Designing a minibinder against an ArnR1-like winged helix-turn-helix domain

Our target is an ArnR1-like winged helix-turn-helix domain-containing protein from an unclassified Methanothrix, and the sequence we use may be just one domain of it.

The target sequence: MSLKRDKLDIICEILQRCVDGATKTSIVYKVNLNFRTVNPYLDLLMARGFLEMVPGSVKFYKTSPKGMKLLDELRSINADLKEIAESELVP

The site lies across helices and loops. The target's helices supply Lys24, Thr25, Val28, Tyr29, Phe35 and Arg36, with Thr23 and the stretch from Asn32 to Asn34 in adjoining loops. Another loop runs from Gly56 to Lys59, followed by Tyr61 on a strand. Facing this surface is a 90-residue minibinder that makes its contacts through strands and loops.

The starting design: SNNFRQAFELADGQKETVKIGDKDATVEVEVKDGYFVVTVTVGSVTLIFKLKDDGEEELKENSFRLDGKKYSVQVMPEADFVAILIQVVQ

Modelled complex:
Amino acid sequence: MSLKRDKLDIICEILQRCVDGATKTSIVYKVNLNFRTVNPYLDLLMARGFLEMVPGSVKFYKTSPKGMKLLDELRSINADLKEIAESELVP
Amino acid sequence: SNNFRQAFELADGQKETVKIGDKDATVEVEVKDGYFVVTVTVGSVTLIFKLKDDGEEELKENSFRLDGKKYSVQVMPEADFVAILIQVVQ
Repeated sequence: MSLKRDKLDIICEILQRCVDGATKTSIVYKVNLNFRTVNPYLDLLMARGFLEMVPGSVKFYKTSPKGMKLLDELRSINADLKEIAESELVP
Repeated sequence: SNNFRQAFELADGQKETVKIGDKDATVEVEVKDGYFVVTVTVGSVTLIFKLKDDGEEELKENSFRLDGKKYSVQVMPEADFVAILIQVVQ
């Protein structure tokens, strides 16, 4: 069994965490990352319009409407794959 | 302890205590002379980080050993607090 998540799993978890807004600390903790490894994901998601940063003394990252659509699509794909993985095709 | 992982945000004058194994670890933040001074103590270990209080997110990292395990401490300043992650590493 693989012990590593792929990048798409991490992206999905970040988008989900940020639906109602999350601090970088919360993302790092809840997505099981660290302050060094989280930045490339946040930068990419913001550059592509999936995530927005609300500036202030406490910076919040919030999943944009475009990010919500991507999250819904990822969830649908994951649900289909889970159904396939739980099938009786392999005894 | 094999999966120890804690994160917190501490402003000037704030302190957090967490249990690592059977020992209490204390994390304390104080602003002095334009720096966040972050002090981590556990057992006989003391780590001190100085982070400019200038709005930049300059990450600093160090490690310590306790009871045969290695722990990473990452600290990152924000505008009004320091974000801290302590975790066991392999």

All structures here are modelled, and every effect comes from comparing predicted interfaces, with nothing measured. Each variant is built on the running best and compared with it.

We begin with leucine in place of Asp80 and methionine in place of Gln87. These binder residues only graze the target's Ser57 and Asn34, respectively. Here the pair is predicted to keep binding steady. Both new side chains settle against those same partners, and the binder's Gln74 gains a hydrogen bond to the target's Asn34. The extra contact apparently adds little, and we keep the starting design.

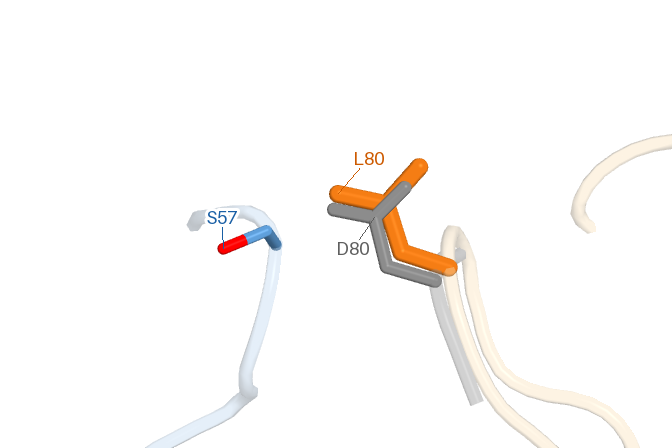
Leucine in place of the binder's Asp80 near the target's Ser57, with the old side chain gray, the new one orange and target residues blue. Each close-up shows one of several predicted models, with close polar atoms joined by dashes; the text follows the consensus of the predictions, so the two can differ.

Next comes asparagine in place of Leu85, a binder strand residue that rests against the target's Asn34 and Phe35. The binder with this edit is a far weaker predicted hit than the running best, and no reliable complex emerges. Asparagine is close to leucine in size but polar, so the likely problem is the loss of a greasy surface beside the aromatic ring.

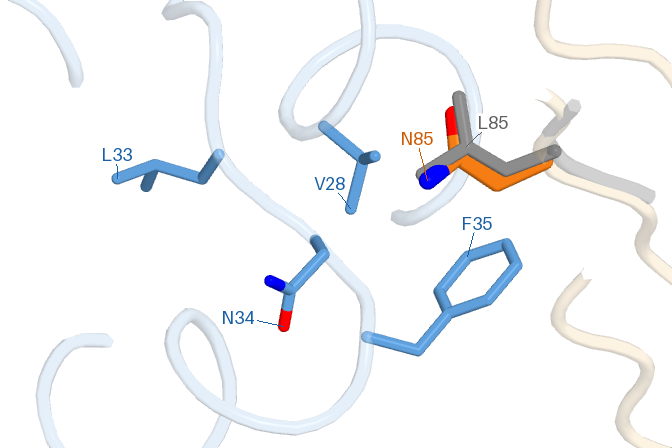
Asparagine in place of the binder's Leu85, with the target's Val28, Leu33, Asn34 and Phe35.

Now take tyrosine in place of Gln74. The binder's glutamine lies against the target's Asn34 and Phe35 and hydrogen-bonds to the Phe35 backbone. When tyrosine is introduced, the complex is predicted to be much weaker, and its arrangement is uncertain. A bulky, rigid ring probably cannot reproduce the bond that a slender amide makes.

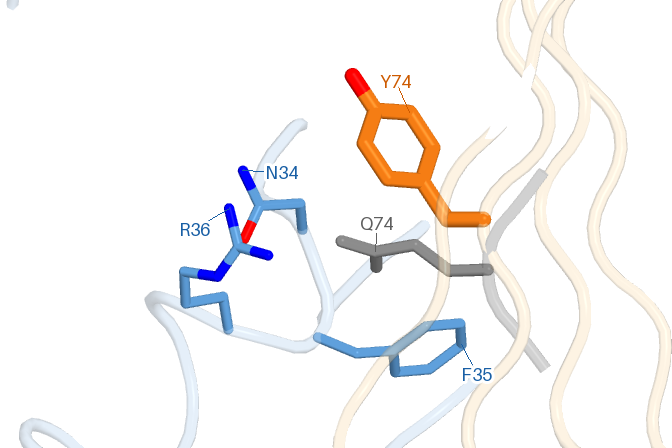
Tyrosine in place of the binder's Gln74, with the target's Asn34, Phe35 and Arg36.

Consider serine in place of Glu57 together with histidine in place of Met76. The binder's glutamate forms salt bridges with the target's Lys24 and Lys59, while its methionine touches the target's Lys24 and Phe35. This variant shows far poorer predicted binding, with no dependable placement on the target. Losing the charge or losing the flexible nonpolar chain could each be responsible.

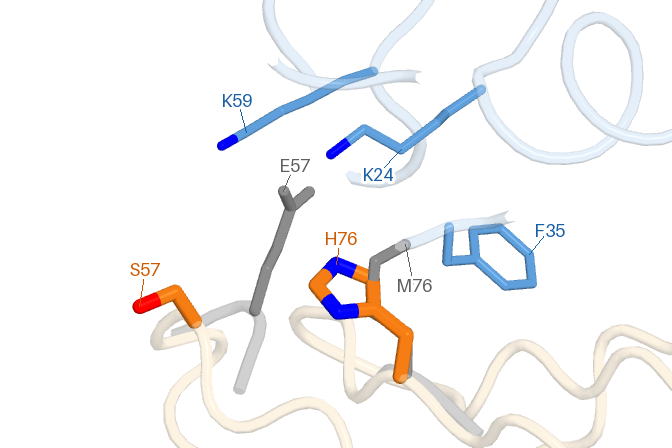
Histidine and serine in place of the binder's Met76 and Glu57, with the target's Lys24, Phe35 and Lys59.

We turn to serine in place of Arg5 and valine in place of Phe81. The binder's arginine hydrogen-bonds to the target's Asn32 and to the backbone of Val28 and Leu33, and its phenylalanine leans on the target's Val58. Here the edits leave computed binding about level, so the running best stands. Serine merely brushes the target's Tyr29, while valine still reaches Val58. Elsewhere, the binder's Ala7 trades the target's Tyr29 for Thr25, its Glu9 bonds to Thr23, and its Glu78 meets Lys24. These gains may offset the lost arginine bonds.

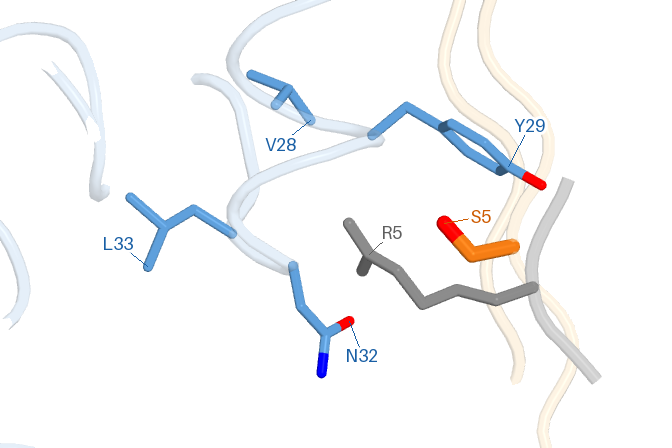
Serine in place of the binder's Arg5, with the target's Val28, Tyr29, Asn32 and Leu33.

One position along, we have arginine in place of Gln6, a binder residue that hardly reaches the target's Tyr29. The binder with this edit is predicted to be a comparable hit, and the running best stays. Arginine makes just as little contact, probably because neighbouring side chains on a strand point to opposite faces.

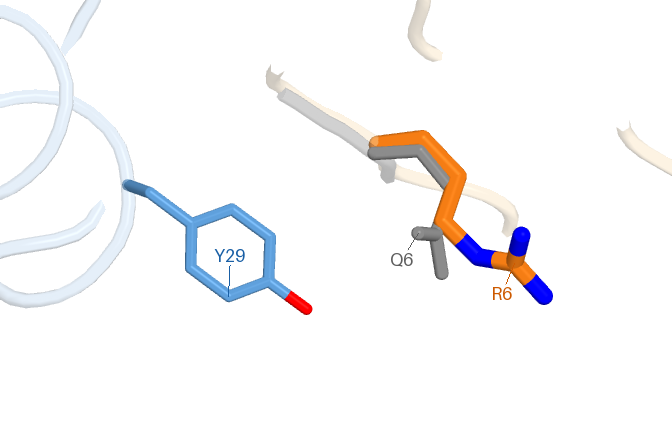
Arginine in place of the binder's Gln6, with the target's Tyr29.

Then there is leucine in place of Ala83, whose small methyl group on the binder touches the target's Phe35. When leucine is introduced, the modelled complex is much tighter, and this becomes the running best. Leucine reaches the target's Lys24 as well as Phe35. The binder's Glu78 also gains a salt bridge to the target's Lys24, contact with Lys59 and a hydrogen bond to Tyr61. The larger side chain seems to fill space between the ring and the lysine's hydrocarbon stem, perhaps positioning the lysine for its acidic partner.

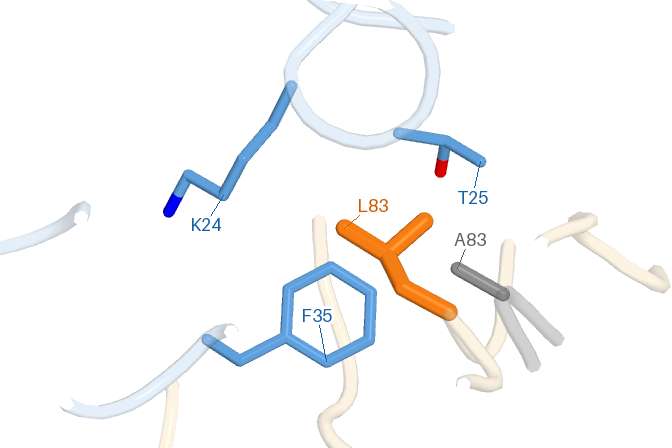
Leucine in place of the binder's Ala83, with the target's Lys24, Thr25 and Phe35.

With Leu83 carried forward, we try glutamate in place of Leu59 and tyrosine in place of Glu78. The binder's Leu59 sits against the target's Phe35 and Arg36, and its Glu78 engages the target's Lys24, Lys59 and Tyr61. This variant shows much poorer predicted binding and gives no trustworthy complex. It puts a charge beside an aromatic ring and removes one from beside the lysines, and either could be costly.

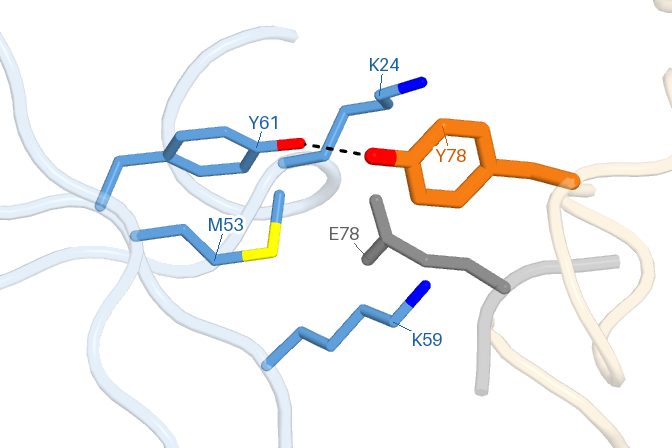
Tyrosine in place of the binder's Glu78, with the target's Lys24, Met53, Lys59 and Tyr61.

The next pair is phenylalanine in place of Arg5 and serine in place of Ala79. In the running best, the binder's arginine bonds to the target's Asn32 and the backbone of Val28, Tyr29 and Leu33, while its alanine skims the target's Gly56, Ser57 and Lys59. Here the edits lower predicted binding. Phenylalanine lies against the target's Val28, Tyr29 and Leu33, and serine bonds to the Ser57 backbone, but the binder's Glu57 and Met76 lose the target's Lys24. Those losses may contribute, though we cannot assign the decline to either edit.

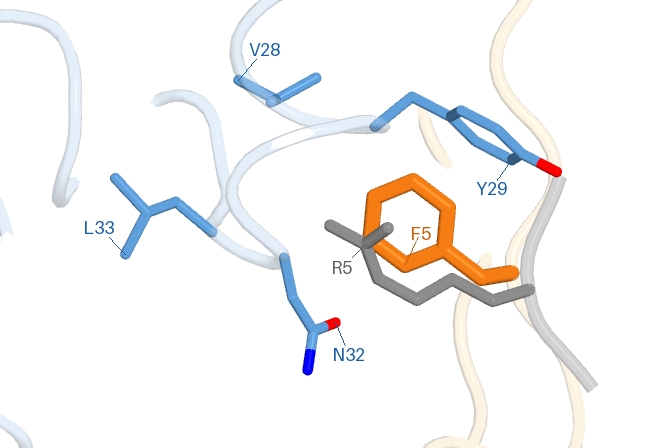
Phenylalanine in place of the binder's Arg5, with the target's Val28, Tyr29, Asn32 and Leu33.

Now we look at aspartate in place of Asn62, a binder strand residue with no lasting contact to the target. The binder with this edit is a far weaker predicted hit than the running best. Aspartate makes no steady contact either, and the only gain is a bond from the binder's Glu9 to the target's Thr23. The contacts do not explain this result.

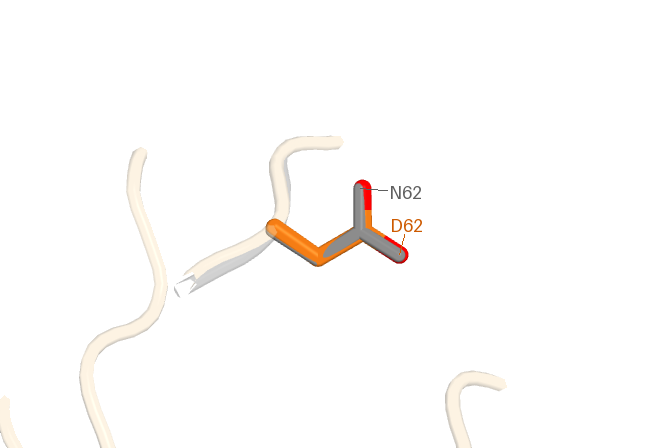
Aspartate in place of the binder's Asn62, with no target residue close enough to be drawn.

Back in the binder's loop, we put asparagine in place of Asp80. In the running best, this aspartate rests on the target's Ser57, and their backbones share a hydrogen bond. When asparagine is introduced, the computed complex is much weaker. The backbone bond disappears and only a glancing contact remains. Aspartate may support a loop shape that matters once this bond has formed, which would fit leucine being tolerated in the starting design, where the bond was absent.

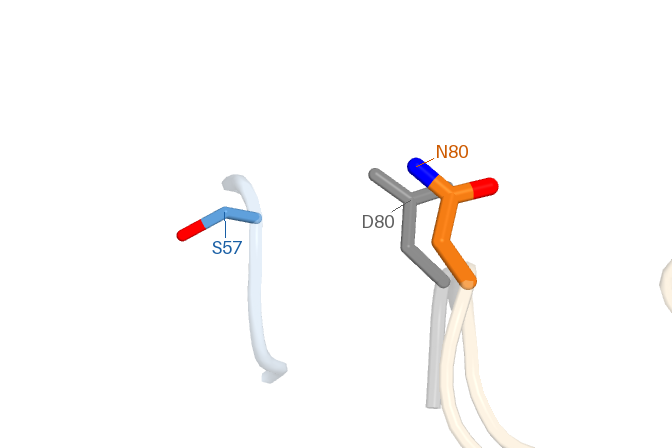
Asparagine in place of the binder's Asp80, with the target's Ser57.

Next we combine isoleucine in place of Leu59 with serine in place of Ala79. The binder's leucine contacts the target's Phe35 and Arg36, and its alanine lightly touches the target loop around Ser57. This variant shows far poorer predicted binding. Both new residues keep the old partners, but the binder's Asp80 loses its hold on the target's Ser57. A disturbed loop is one possible cause, and isoleucine's different branching is another.

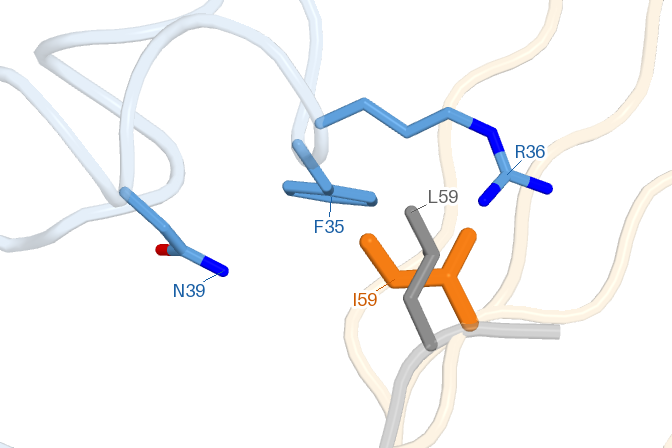
Isoleucine in place of the binder's Leu59, with the target's Phe35, Arg36 and Asn39.

We move to histidine in place of Arg5 and threonine in place of Glu61. The binder's arginine bonds along the target from Val28 to Leu33, and its glutamate forms a salt bridge with the target's Arg36. Here the edits sharply lower predicted binding, leaving the binder's position unresolved. Since an earlier variant tolerated losing Arg5, the missing salt bridge is a reasonable suspect, although histidine may also fit badly.

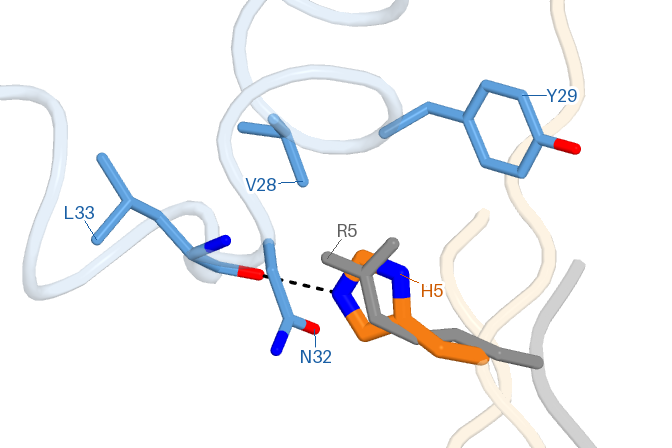
Histidine in place of the binder's Arg5, with the target's Val28, Tyr29, Asn32 and Leu33.

What about arginine in place of Leu83, the binder residue lying against the target's Lys24 and Phe35? The binder with this edit is predicted to be a much weaker hit. Arginine keeps both contacts and adds a hydrogen bond to the target's Thr25, but the binder's Glu78 lets go of the target's Lys24, Lys59 and Tyr61. A positive charge beside the lysine probably disrupts that network, suggesting that bulk helps here when it is nonpolar.

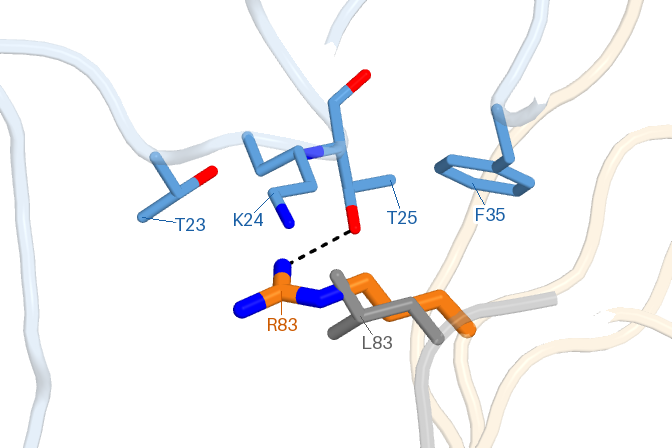
Arginine in place of the binder's Leu83, with the target's Thr23, Lys24, Thr25 and Phe35.

Take serine in place of Glu78 with proline in place of Asp80. The binder's glutamate holds the target's Lys24, Lys59 and Tyr61, and its aspartate holds Ser57. When these edits are introduced, the modelled complex is weaker. Serine only grazes the target's Lys59 and proline only grazes Ser57, while the binder's Met76 loses Lys24 and its Phe81 loses Ser57. Serine is short and uncharged, and proline has no backbone hydrogen to donate, so both may loosen this edge.

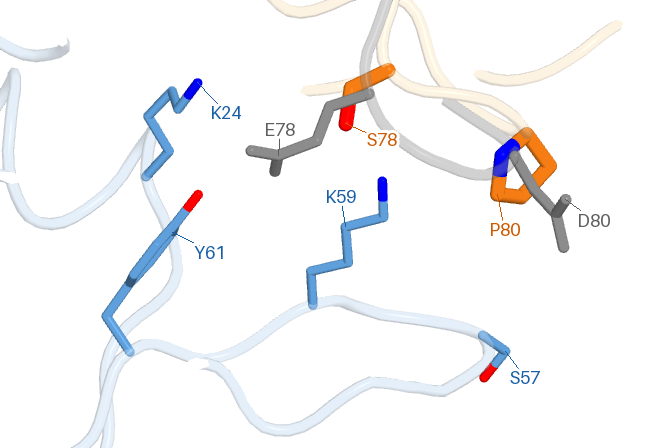
Serine and proline in place of the binder's Glu78 and Asp80, with the target's Lys24, Ser57, Lys59 and Tyr61.

Then we have glutamine in place of Glu78 and arginine in place of Leu85. Alongside the glutamate's salt bridge to the target's Lys24, the binder's leucine now touches the target's Val28, Asn34 and Phe35. This variant shows much poorer computed binding, and no convincing complex forms. A charged residue at 85 plausibly repeats the trouble with polar asparagine, but neutralizing the glutamate could also matter.

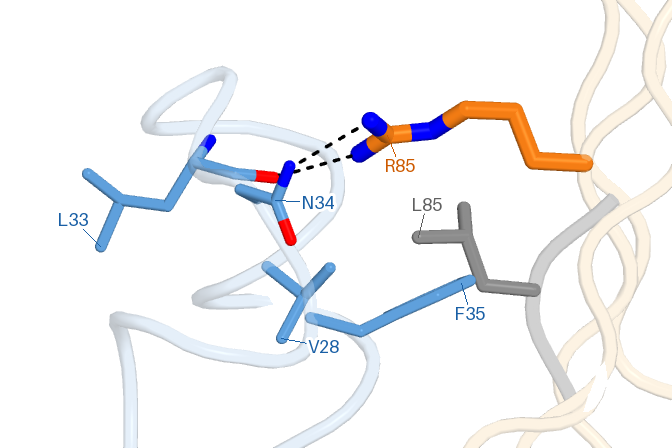
Arginine in place of the binder's Leu85, with the target's Val28, Leu33, Asn34 and Phe35.

Consider aspartate in place of Glu78 and tyrosine in place of Phe81. The binder's glutamate reaches the target's Lys24, Lys59 and Tyr61, and its phenylalanine covers the target's Ser57 and Val58. Here the edits reduce predicted binding. Tyrosine keeps the same partners, while aspartate settles on the target's Val58 and Lys59, bonding to the lysine's backbone. The shorter acid seems unable to reach Lys24 and Tyr61, though tyrosine's own effect is not isolated.

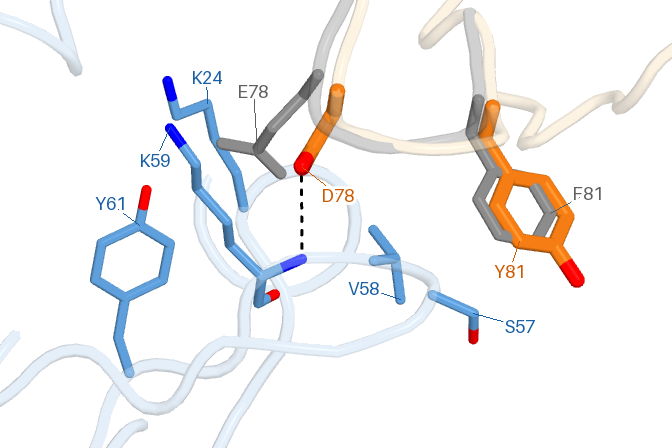
Aspartate and tyrosine in place of the binder's Glu78 and Phe81, with the target's Lys24, Ser57, Val58, Lys59 and Tyr61.

Now comes methionine in place of Arg5 with valine in place of Phe81. The binder's arginine lies on the target's Tyr29 and Asn32 and bonds to the nearby backbone, while its phenylalanine touches the target's Ser57 and Val58. The binder with these edits is a stronger predicted hit and becomes the running best. Methionine stays against the target's Tyr29 and Asn32, and valine keeps Val58. The binder's Ala7 shifts from the target's Tyr29 to Thr25 and its Glu9 gains Thr23, while its Glu57 and Met76 release Lys24. A flexible nonpolar chain may suit Tyr29, but neither edit earns the credit alone. The less favorable phenylalanine variant also lost those Lys24 contacts, so contacts tell only part of the story.

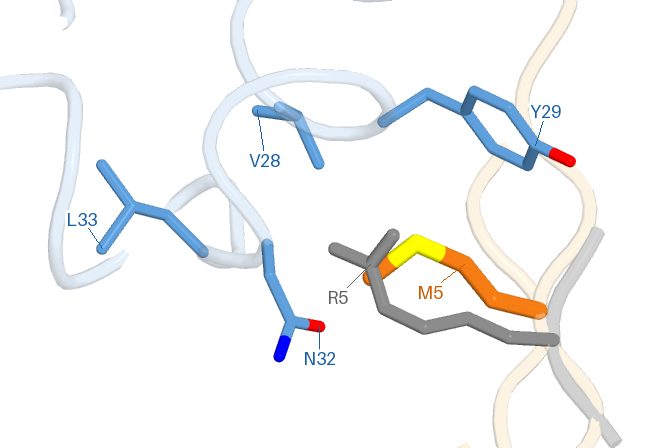
Methionine in place of the binder's Arg5, with the target's Val28, Tyr29, Asn32 and Leu33.

That is our best design overall. It carries Met5, Val81 and Leu83, has a confidently modelled interface, and is predicted to bind far better than the start.

The final design: SNNFMQAFELADGQKETVKIGDKDATVEVEVKDGYFVVTVTVGSVTLIFKLKDDGEEELKENSFRLDGKKYSVQVMPEADVVLILIQVVQ

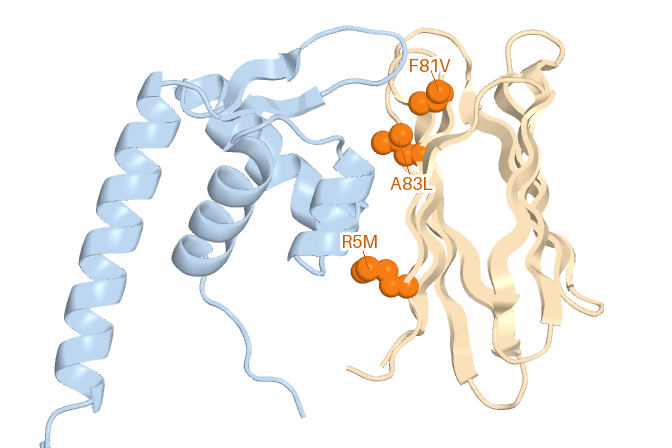
The whole final complex, with the target pale blue, the binder pale orange and the side chains that differ from the start as orange spheres.

So what does this target want? The predictions favor nonpolar cover around the target's Phe35, supplied by the binder's Leu59, Met76, Leu83 and Leu85, with Gln74 bonding to the backbone there. Single edits give the clearest support to leucine at 83 and 85 and glutamine at 74.

Around that core, the models favor acids facing the target's positive charges: the binder's Glu78 for Lys24, Glu57 for Lys59 and Glu61 for Arg36, although these were only changed in paired edits. At the edges, they favor the binder's Asp80 beside the target's Ser57, and Met5 together with Val81, against the target's Tyr29 and Val58 respectively.

The predictions argue against a positive charge at binder position 83, polar residues at 85, a bulky ring at 74 and, more tentatively, a shorter or neutral residue at 78. They also caution against assuming that swaps between an amide and an acid are harmless, as binder positions 62 and 80 show.